Biochemist: How does a binder grip a surface where greasy side chains sit beside acidic ones that are costly to strip of water? That is the problem at this site on a Mycobacteroides recombinase.

The target, possibly a single domain: MTTVTYTRAAQSSSKEIAGQQALCRDLCQRRGWEIATEYVDNGYGAFAHRPAFEAMVKAIESGQIQRVVIDAAYRISRSLADMNVFLDLTETHGVEVAIAQQALNAR

The starting nanobody, numbered sequentially: EVQLVESGGGLVQAGGSLGLSCSASGLTFSLALFGWYRQAPGKQREFVARINAEGSTNYADTVKGRFTISRDNAKNTVYLQMNSLKPEDTAVYYCSSLDENMRLYWGQGTLVTVSS

Structural biologist: All structures and binding effects here come from prediction, not from laboratory measurement. Each variant is compared with the baseline, the best design so far.

Biochemist: Take the binder's leucine 31 to methionine and methionine 102 to threonine. Leu31 grazes target Leu80, while Met102, in CDR3, packs against Ala73, Tyr74, Arg78, Leu80 and Met83.

Structural biologist: Predicted affinity decreases, and no reliable pose emerges. Threonine may be too short and polar for that patch.

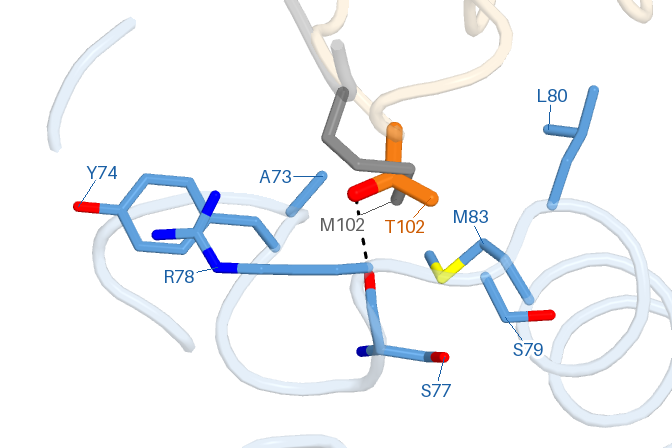
Methionine 102 to threonine near target Tyr74, Leu80 and Met83, with the old side chain gray, the new orange and the target blue. These views use one predicted model apiece and draw its polar contacts as dashes; the text goes by what most predictions agree on, which may be fewer bonds.

Biochemist: What about arginine 50 to lysine with glutamate 100 to methionine? Arg50, in CDR2, hydrogen-bonds to target Asn84, touches Leu87 and forms salt bridges with Asp88 and Glu91. Glu100 skims Leu80.

Structural biologist: The calculation disfavors it, leaving the pose uncertain. Lysine keeps the charge, and I can't assign blame to either substitution.

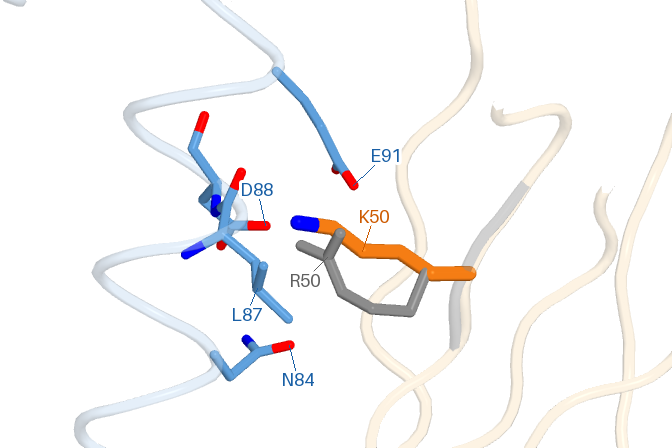
Arginine 50 to lysine, overlaid on the baseline pose, near target Asp88 and Glu91.

Biochemist: And arginine 50 to phenylalanine with methionine 102 to glutamine, at those same acidic and greasy patches?

Structural biologist: It comes out behind in the prediction, with no dependable pose. Phenylalanine cannot form salt bridges, and glutamine may be too polar.

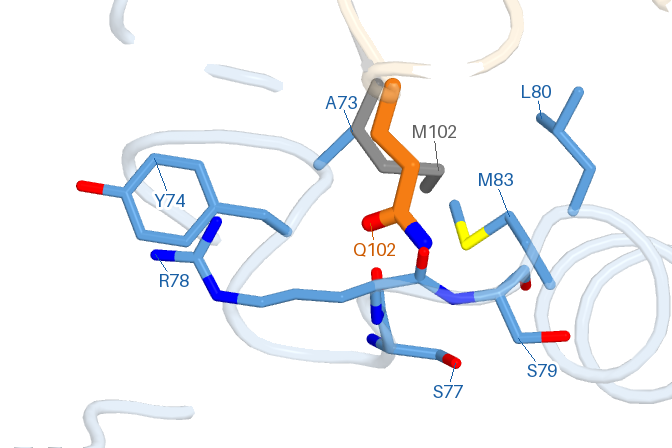
Methionine 102 to glutamine, overlaid on the baseline pose, near target Tyr74 and Leu80.

Biochemist: Asparagine 58 to tryptophan with aspartate 99 to proline? Asn58, in CDR2, hydrogen-bonds to target Glu91, and Asp99 brushes Leu80.

Structural biologist: Predicted affinity decreases, and the placement is doubtful. Tryptophan might crowd the acids, or proline might distort CDR3.

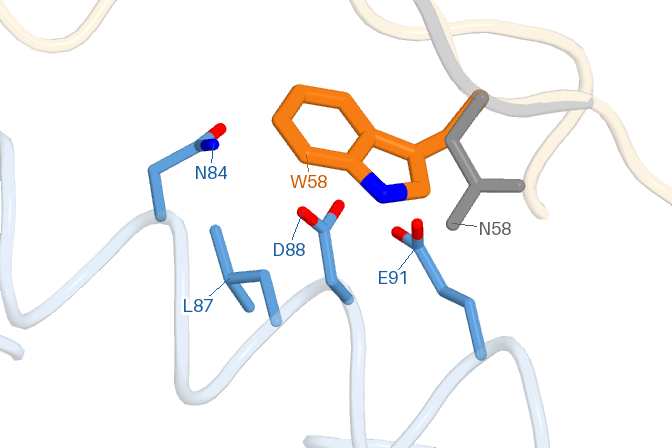
Asparagine 58 to tryptophan, overlaid on the baseline pose, near target Asp88 and Glu91.

Biochemist: Consider leucine 33 to valine and arginine 103 to lysine. Leu33, in CDR1, rests on target Leu80 and Asn84, while Arg103 hardly reaches Gln102.

Structural biologist: The prediction is about level, so the baseline stays. Val33 keeps only Leu80, Lys103 remains peripheral, and Arg50 loses its bond to Asn84. Those losses appear tolerable.

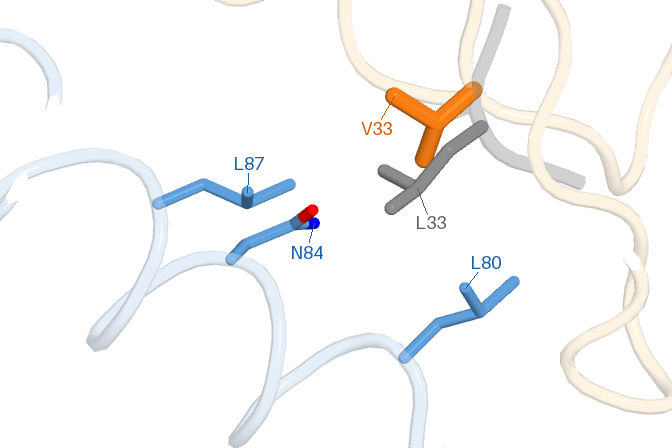
Leucine 33 to valine near target Leu80 and Asn84.

Biochemist: Asparagine 58 to lysine with leucine 98 to phenylalanine? Asn58 has its bond to target Glu91, and Leu98, in CDR3, contacts Leu80 and Met83.

Structural biologist: The calculation favors this, and both enter the baseline. Phe98 spans target Met83, Leu87 and Ile99, Lys58 lies against Asp88, and the binder's Tyr37 gains a hydrogen bond to Glu91. Broader hydrophobic coverage and complementary charge could both contribute.

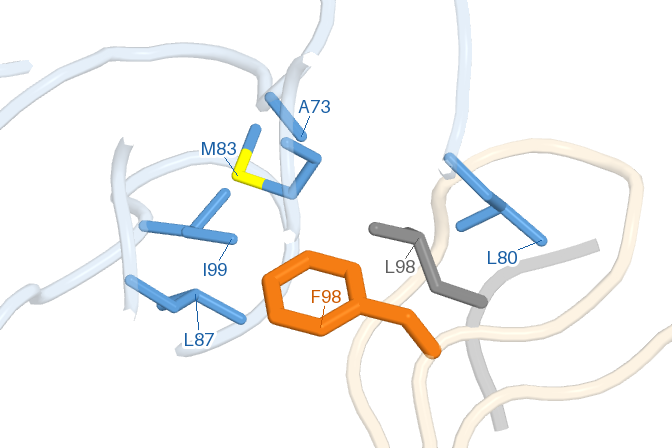
Leucine 98 to phenylalanine near target Met83, Leu87 and Ile99.

Biochemist: Leucine 33 to histidine with arginine 103 to threonine? Here Leu33 touches target Asn84, and Arg103 touches Gln102.

Structural biologist: Predicted affinity decreases sharply, without a credible pose. A polar ring may fit poorly where leucine or valine serves, though threonine could also matter.

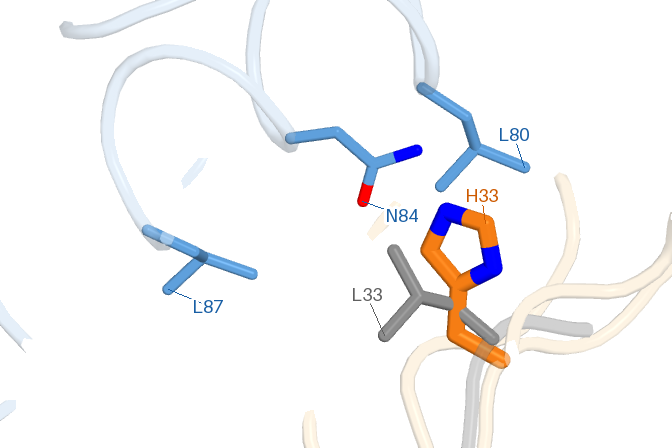
Leucine 33 to histidine near target Leu80 and Asn84.

Biochemist: Now aspartate 99 to glutamate and leucine 104 to valine. Asp99 grazes target Leu80. The binder's Leu104 packs against Ile99 and makes a backbone hydrogen bond with Gln102.

Structural biologist: This pair comes out behind in the prediction. Glu99 stays marginal, while Val104 loses the bond and only skims the target, probably because it lacks reach.

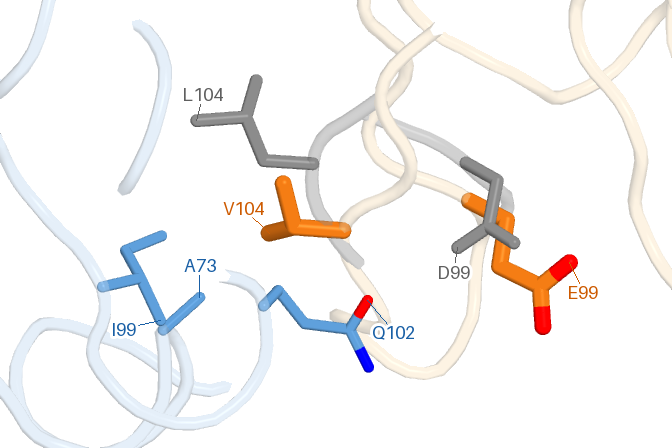
Leucine 104 to valine and aspartate 99 to glutamate, with target Ile99 and Gln102.

Biochemist: Arginine 50 to asparagine with phenylalanine 98 to methionine? They currently hold the target's acids and its Met83, Leu87 and Ile99, respectively.

Structural biologist: The calculation strongly disfavors it and settles on no pose. Losing both the charge and the ring plausibly weakens both anchors.

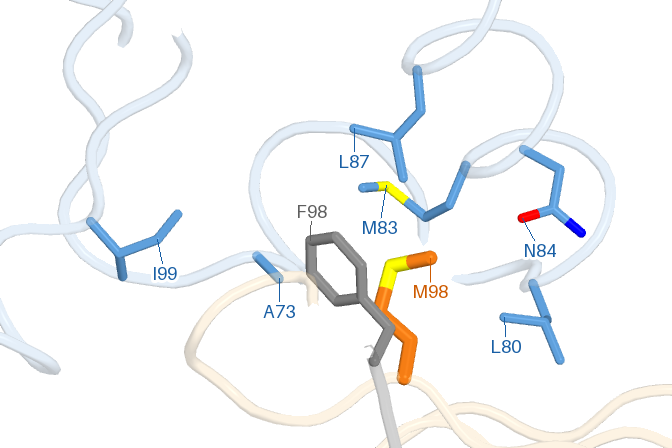
Phenylalanine 98 to methionine near target Met83, Leu87 and Ile99.

Biochemist: Methionine 102 to phenylalanine with leucine 104 to tyrosine? Met102 now contacts target Ala73, Ser79, Leu80 and Met83, and Leu104 still meets Ile99 and Gln102.

Structural biologist: It falls far behind in the prediction, with no trustworthy pose. One or both rings may be too bulky.

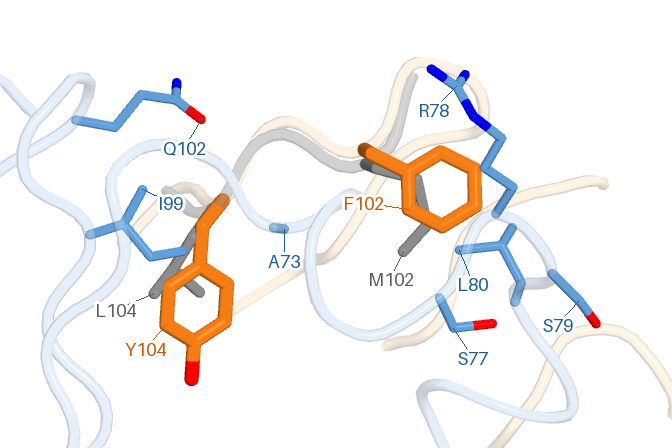
Methionine 102 to phenylalanine and leucine 104 to tyrosine near target Leu80, Ile99 and Gln102.

Biochemist: Leucine 33 to tryptophan with arginine 50 to glutamine? Both touch target Asn84, and Arg50 pairs with the acids.

Structural biologist: Predicted affinity decreases steeply, and the pose is unresolved. Crowding at 33 or lost charge at 50 could explain it.

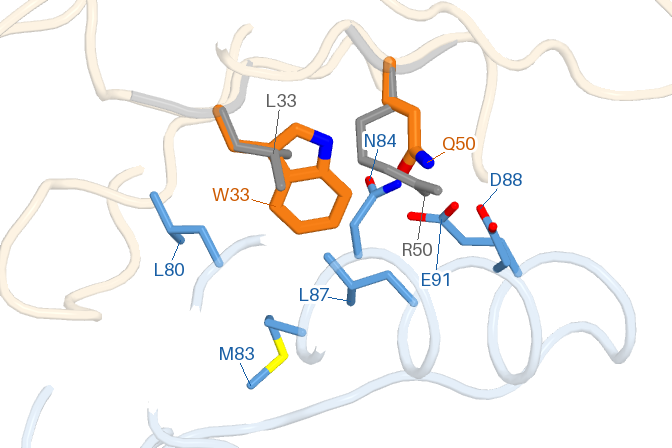
Leucine 33 to tryptophan and arginine 50 to glutamine, overlaid on the baseline pose, near target Asn84, Asp88 and Glu91.

Biochemist: Glycine 55 to aspartate with methionine 102 to leucine? Gly55, in CDR2, has no stable contact, while Met102 occupies the patch around target Leu80.

Structural biologist: This comes out ahead in the prediction and becomes the baseline. Leu102 packs against target Ser79 and Leu80, and Asp55 makes no lasting contact. The contacts don't explain the gain.

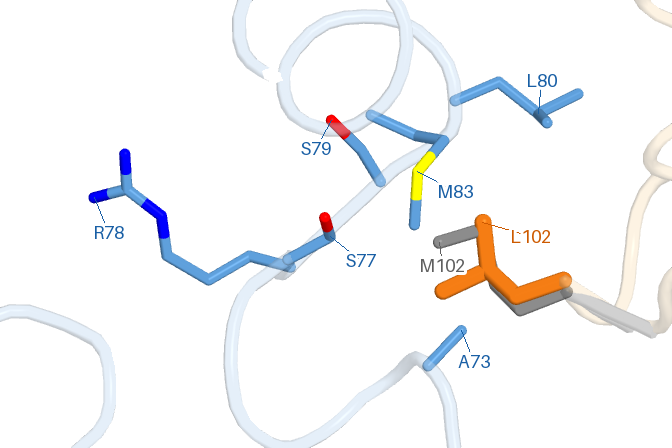
Methionine 102 to leucine near target Ser79 and Leu80.

Biochemist: Leucine 31 to isoleucine with serine 56 to glycine? Leu31 brushes target Leu80, and Ser56 has no steady partner.

Structural biologist: Predicted affinity is essentially unchanged, so neither is kept. Both positions remain peripheral, which probably explains the tolerance.

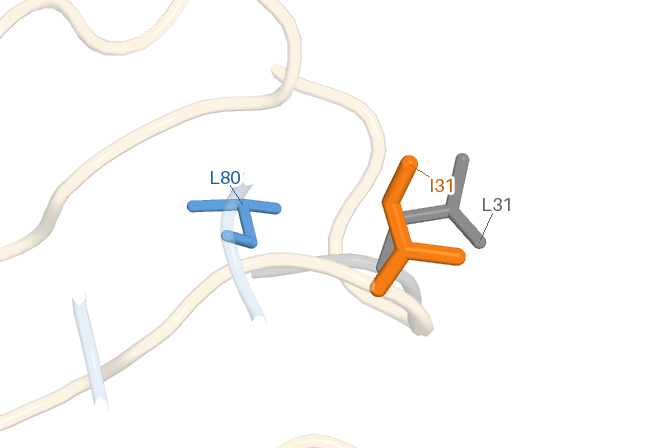
Leucine 31 to isoleucine near target Leu80.

Biochemist: Arginine 50 to lysine with leucine 104 to glutamine? Arg50 engages target Asn84, Leu87, Asp88 and Glu91, and Leu104 meets Ile99 and Gln102.

Structural biologist: Predicted affinity increases greatly, and both join the baseline. Lys50 keeps the salt bridges and the bonds to Asn84, while Gln104 preserves leucine's contacts. The framework's Gln44 gains a hydrogen bond to target Gln66's backbone, though Tyr37 loses its bond to Glu91. The complex may seat better, but Lys50 also appeared in a disfavored variant, so its value may depend on context.

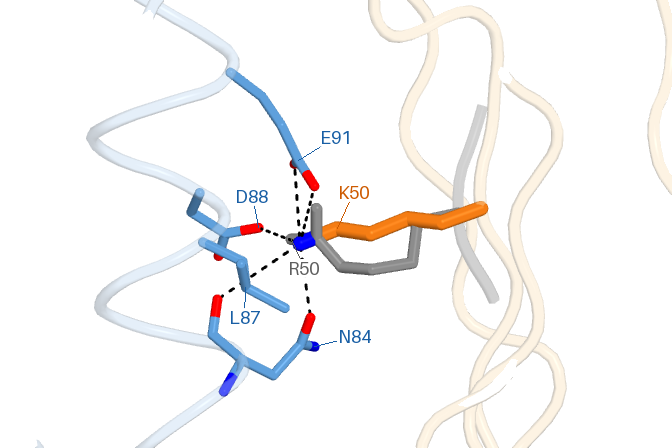
Arginine 50 to lysine near target Asn84, Asp88 and Glu91.

Biochemist: Phenylalanine 98 to isoleucine with arginine 103 to isoleucine? Phe98 covers target Leu80, Met83, Leu87 and Ile99, while Arg103 skims Gln102.

Structural biologist: The calculation disfavors them. Ile98 reaches only Leu80, and Ile103 has no stable contact. Reduced hydrophobic coverage is the likely cost.

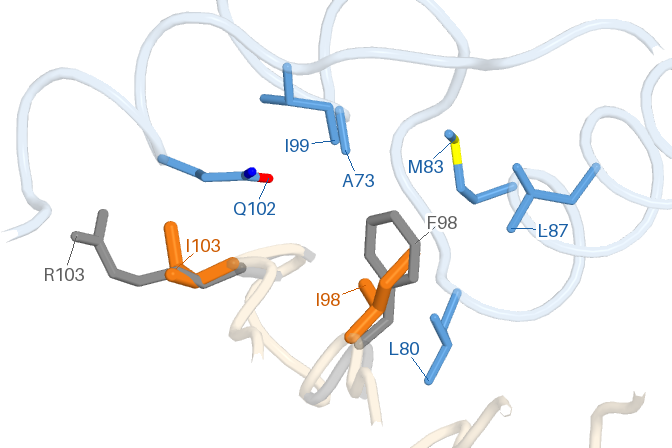
Phenylalanine 98 to isoleucine and arginine 103 to isoleucine, with target Leu80, Leu87 and Gln102.

Biochemist: Phenylalanine 98 to leucine with glutamine 104 to leucine? These restore starting residues at the hydrophobic patch and beside target Ile99 and Gln102.

Structural biologist: The variant comes out far behind in the prediction. Leu98 misses target Leu87 and Ile99, while Leu104 keeps glutamine's contacts. That suggests the ring matters, although the substitutions aren't separated.

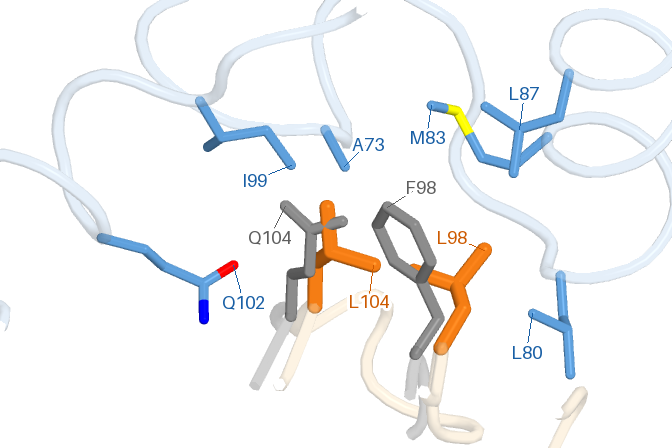
Phenylalanine 98 to leucine and glutamine 104 to leucine near target Leu87, Ile99 and Gln102.

Biochemist: Phenylalanine 98 to tyrosine with leucine 102 to tryptophan? Phe98 holds that same patch, and Leu102 lies against target Tyr74, Arg78, Ser79 and Leu80.

Structural biologist: It is heavily disfavored by the calculation, with no convincing pose. A buried hydroxyl or an oversized indole could be responsible.

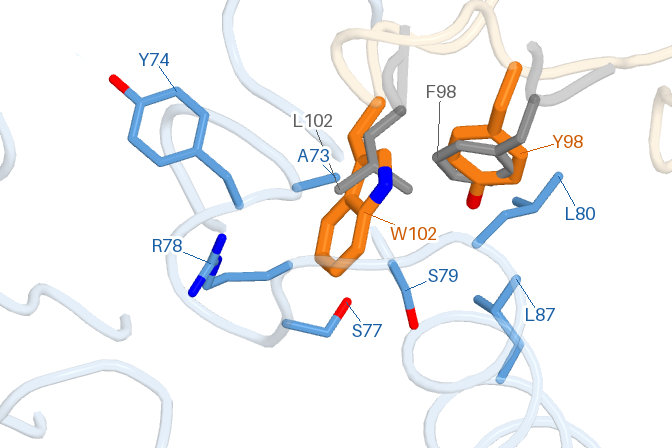
Leucine 102 to tryptophan and phenylalanine 98 to tyrosine, overlaid on the baseline pose, near target Tyr74, Leu80 and Leu87.

Biochemist: Leucine 31 to methionine with leucine 102 to methionine? Leu31 grazes target Leu80, and Leu102 has the contacts just described.

Structural biologist: Predicted affinity holds roughly steady, and the baseline stands. Met31 stays marginal, while Met102 keeps leucine's contacts and adds target Ser77. Either side chain seems acceptable at 102, and Met31's tolerance here points to Thr102 as the first variant's problem.

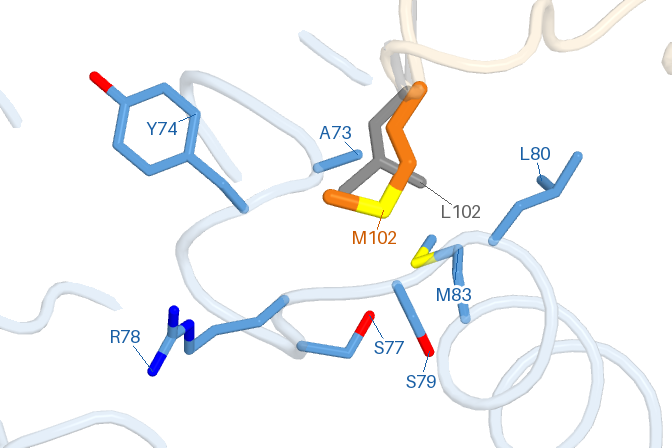
Leucine 102 to methionine near target Tyr74, Ser77 and Leu80.

Biochemist: Which design is best overall?

Structural biologist: The one carrying Lys50, Asp55, Lys58, Phe98, Leu102 and Gln104. It comes out far ahead of the start in the prediction, with a confidently modelled interface.

Its sequence: EVQLVESGGGLVQAGGSLGLSCSASGLTFSLALFGWYRQAPGKQREFVAKINAEDSTKYADTVKGRFTISRDNAKNTVYLQMNSLKPEDTAVYYCSSFDENLRQYWGQGTLVTVSS

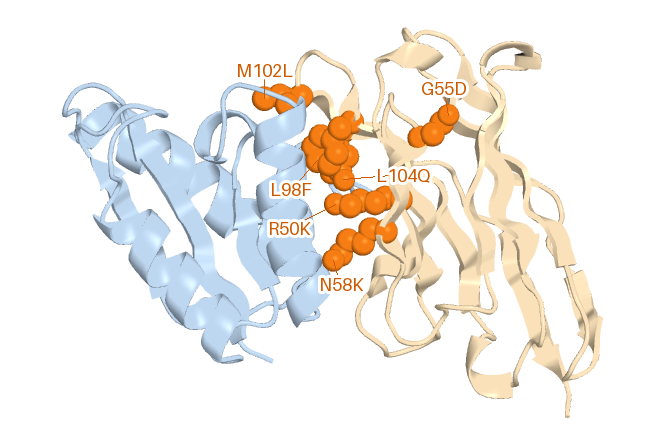
The final complex, with the target pale blue, the binder pale orange and the substituted side chains as orange spheres.

Biochemist: So what does this target want?

Structural biologist: The predictions favor positive charge at binder positions 50 and 58, facing target Asp88 and Glu91, and phenylalanine at 98, covering Leu80, Met83, Leu87 and Ile99. They favor leucine or methionine at 102, a modest aliphatic residue at 33, and glutamine at 104, packing on target Ile99 with a backbone bond to Gln102. The framework's Gln44 and Arg45 extend the interface to target Glu96.

Avoid neutral residues at 50, smaller side chains at 98, polar ones at 102, and rings at 33, 102 or 104. Every substitution came paired with another, so these preferences remain inferences.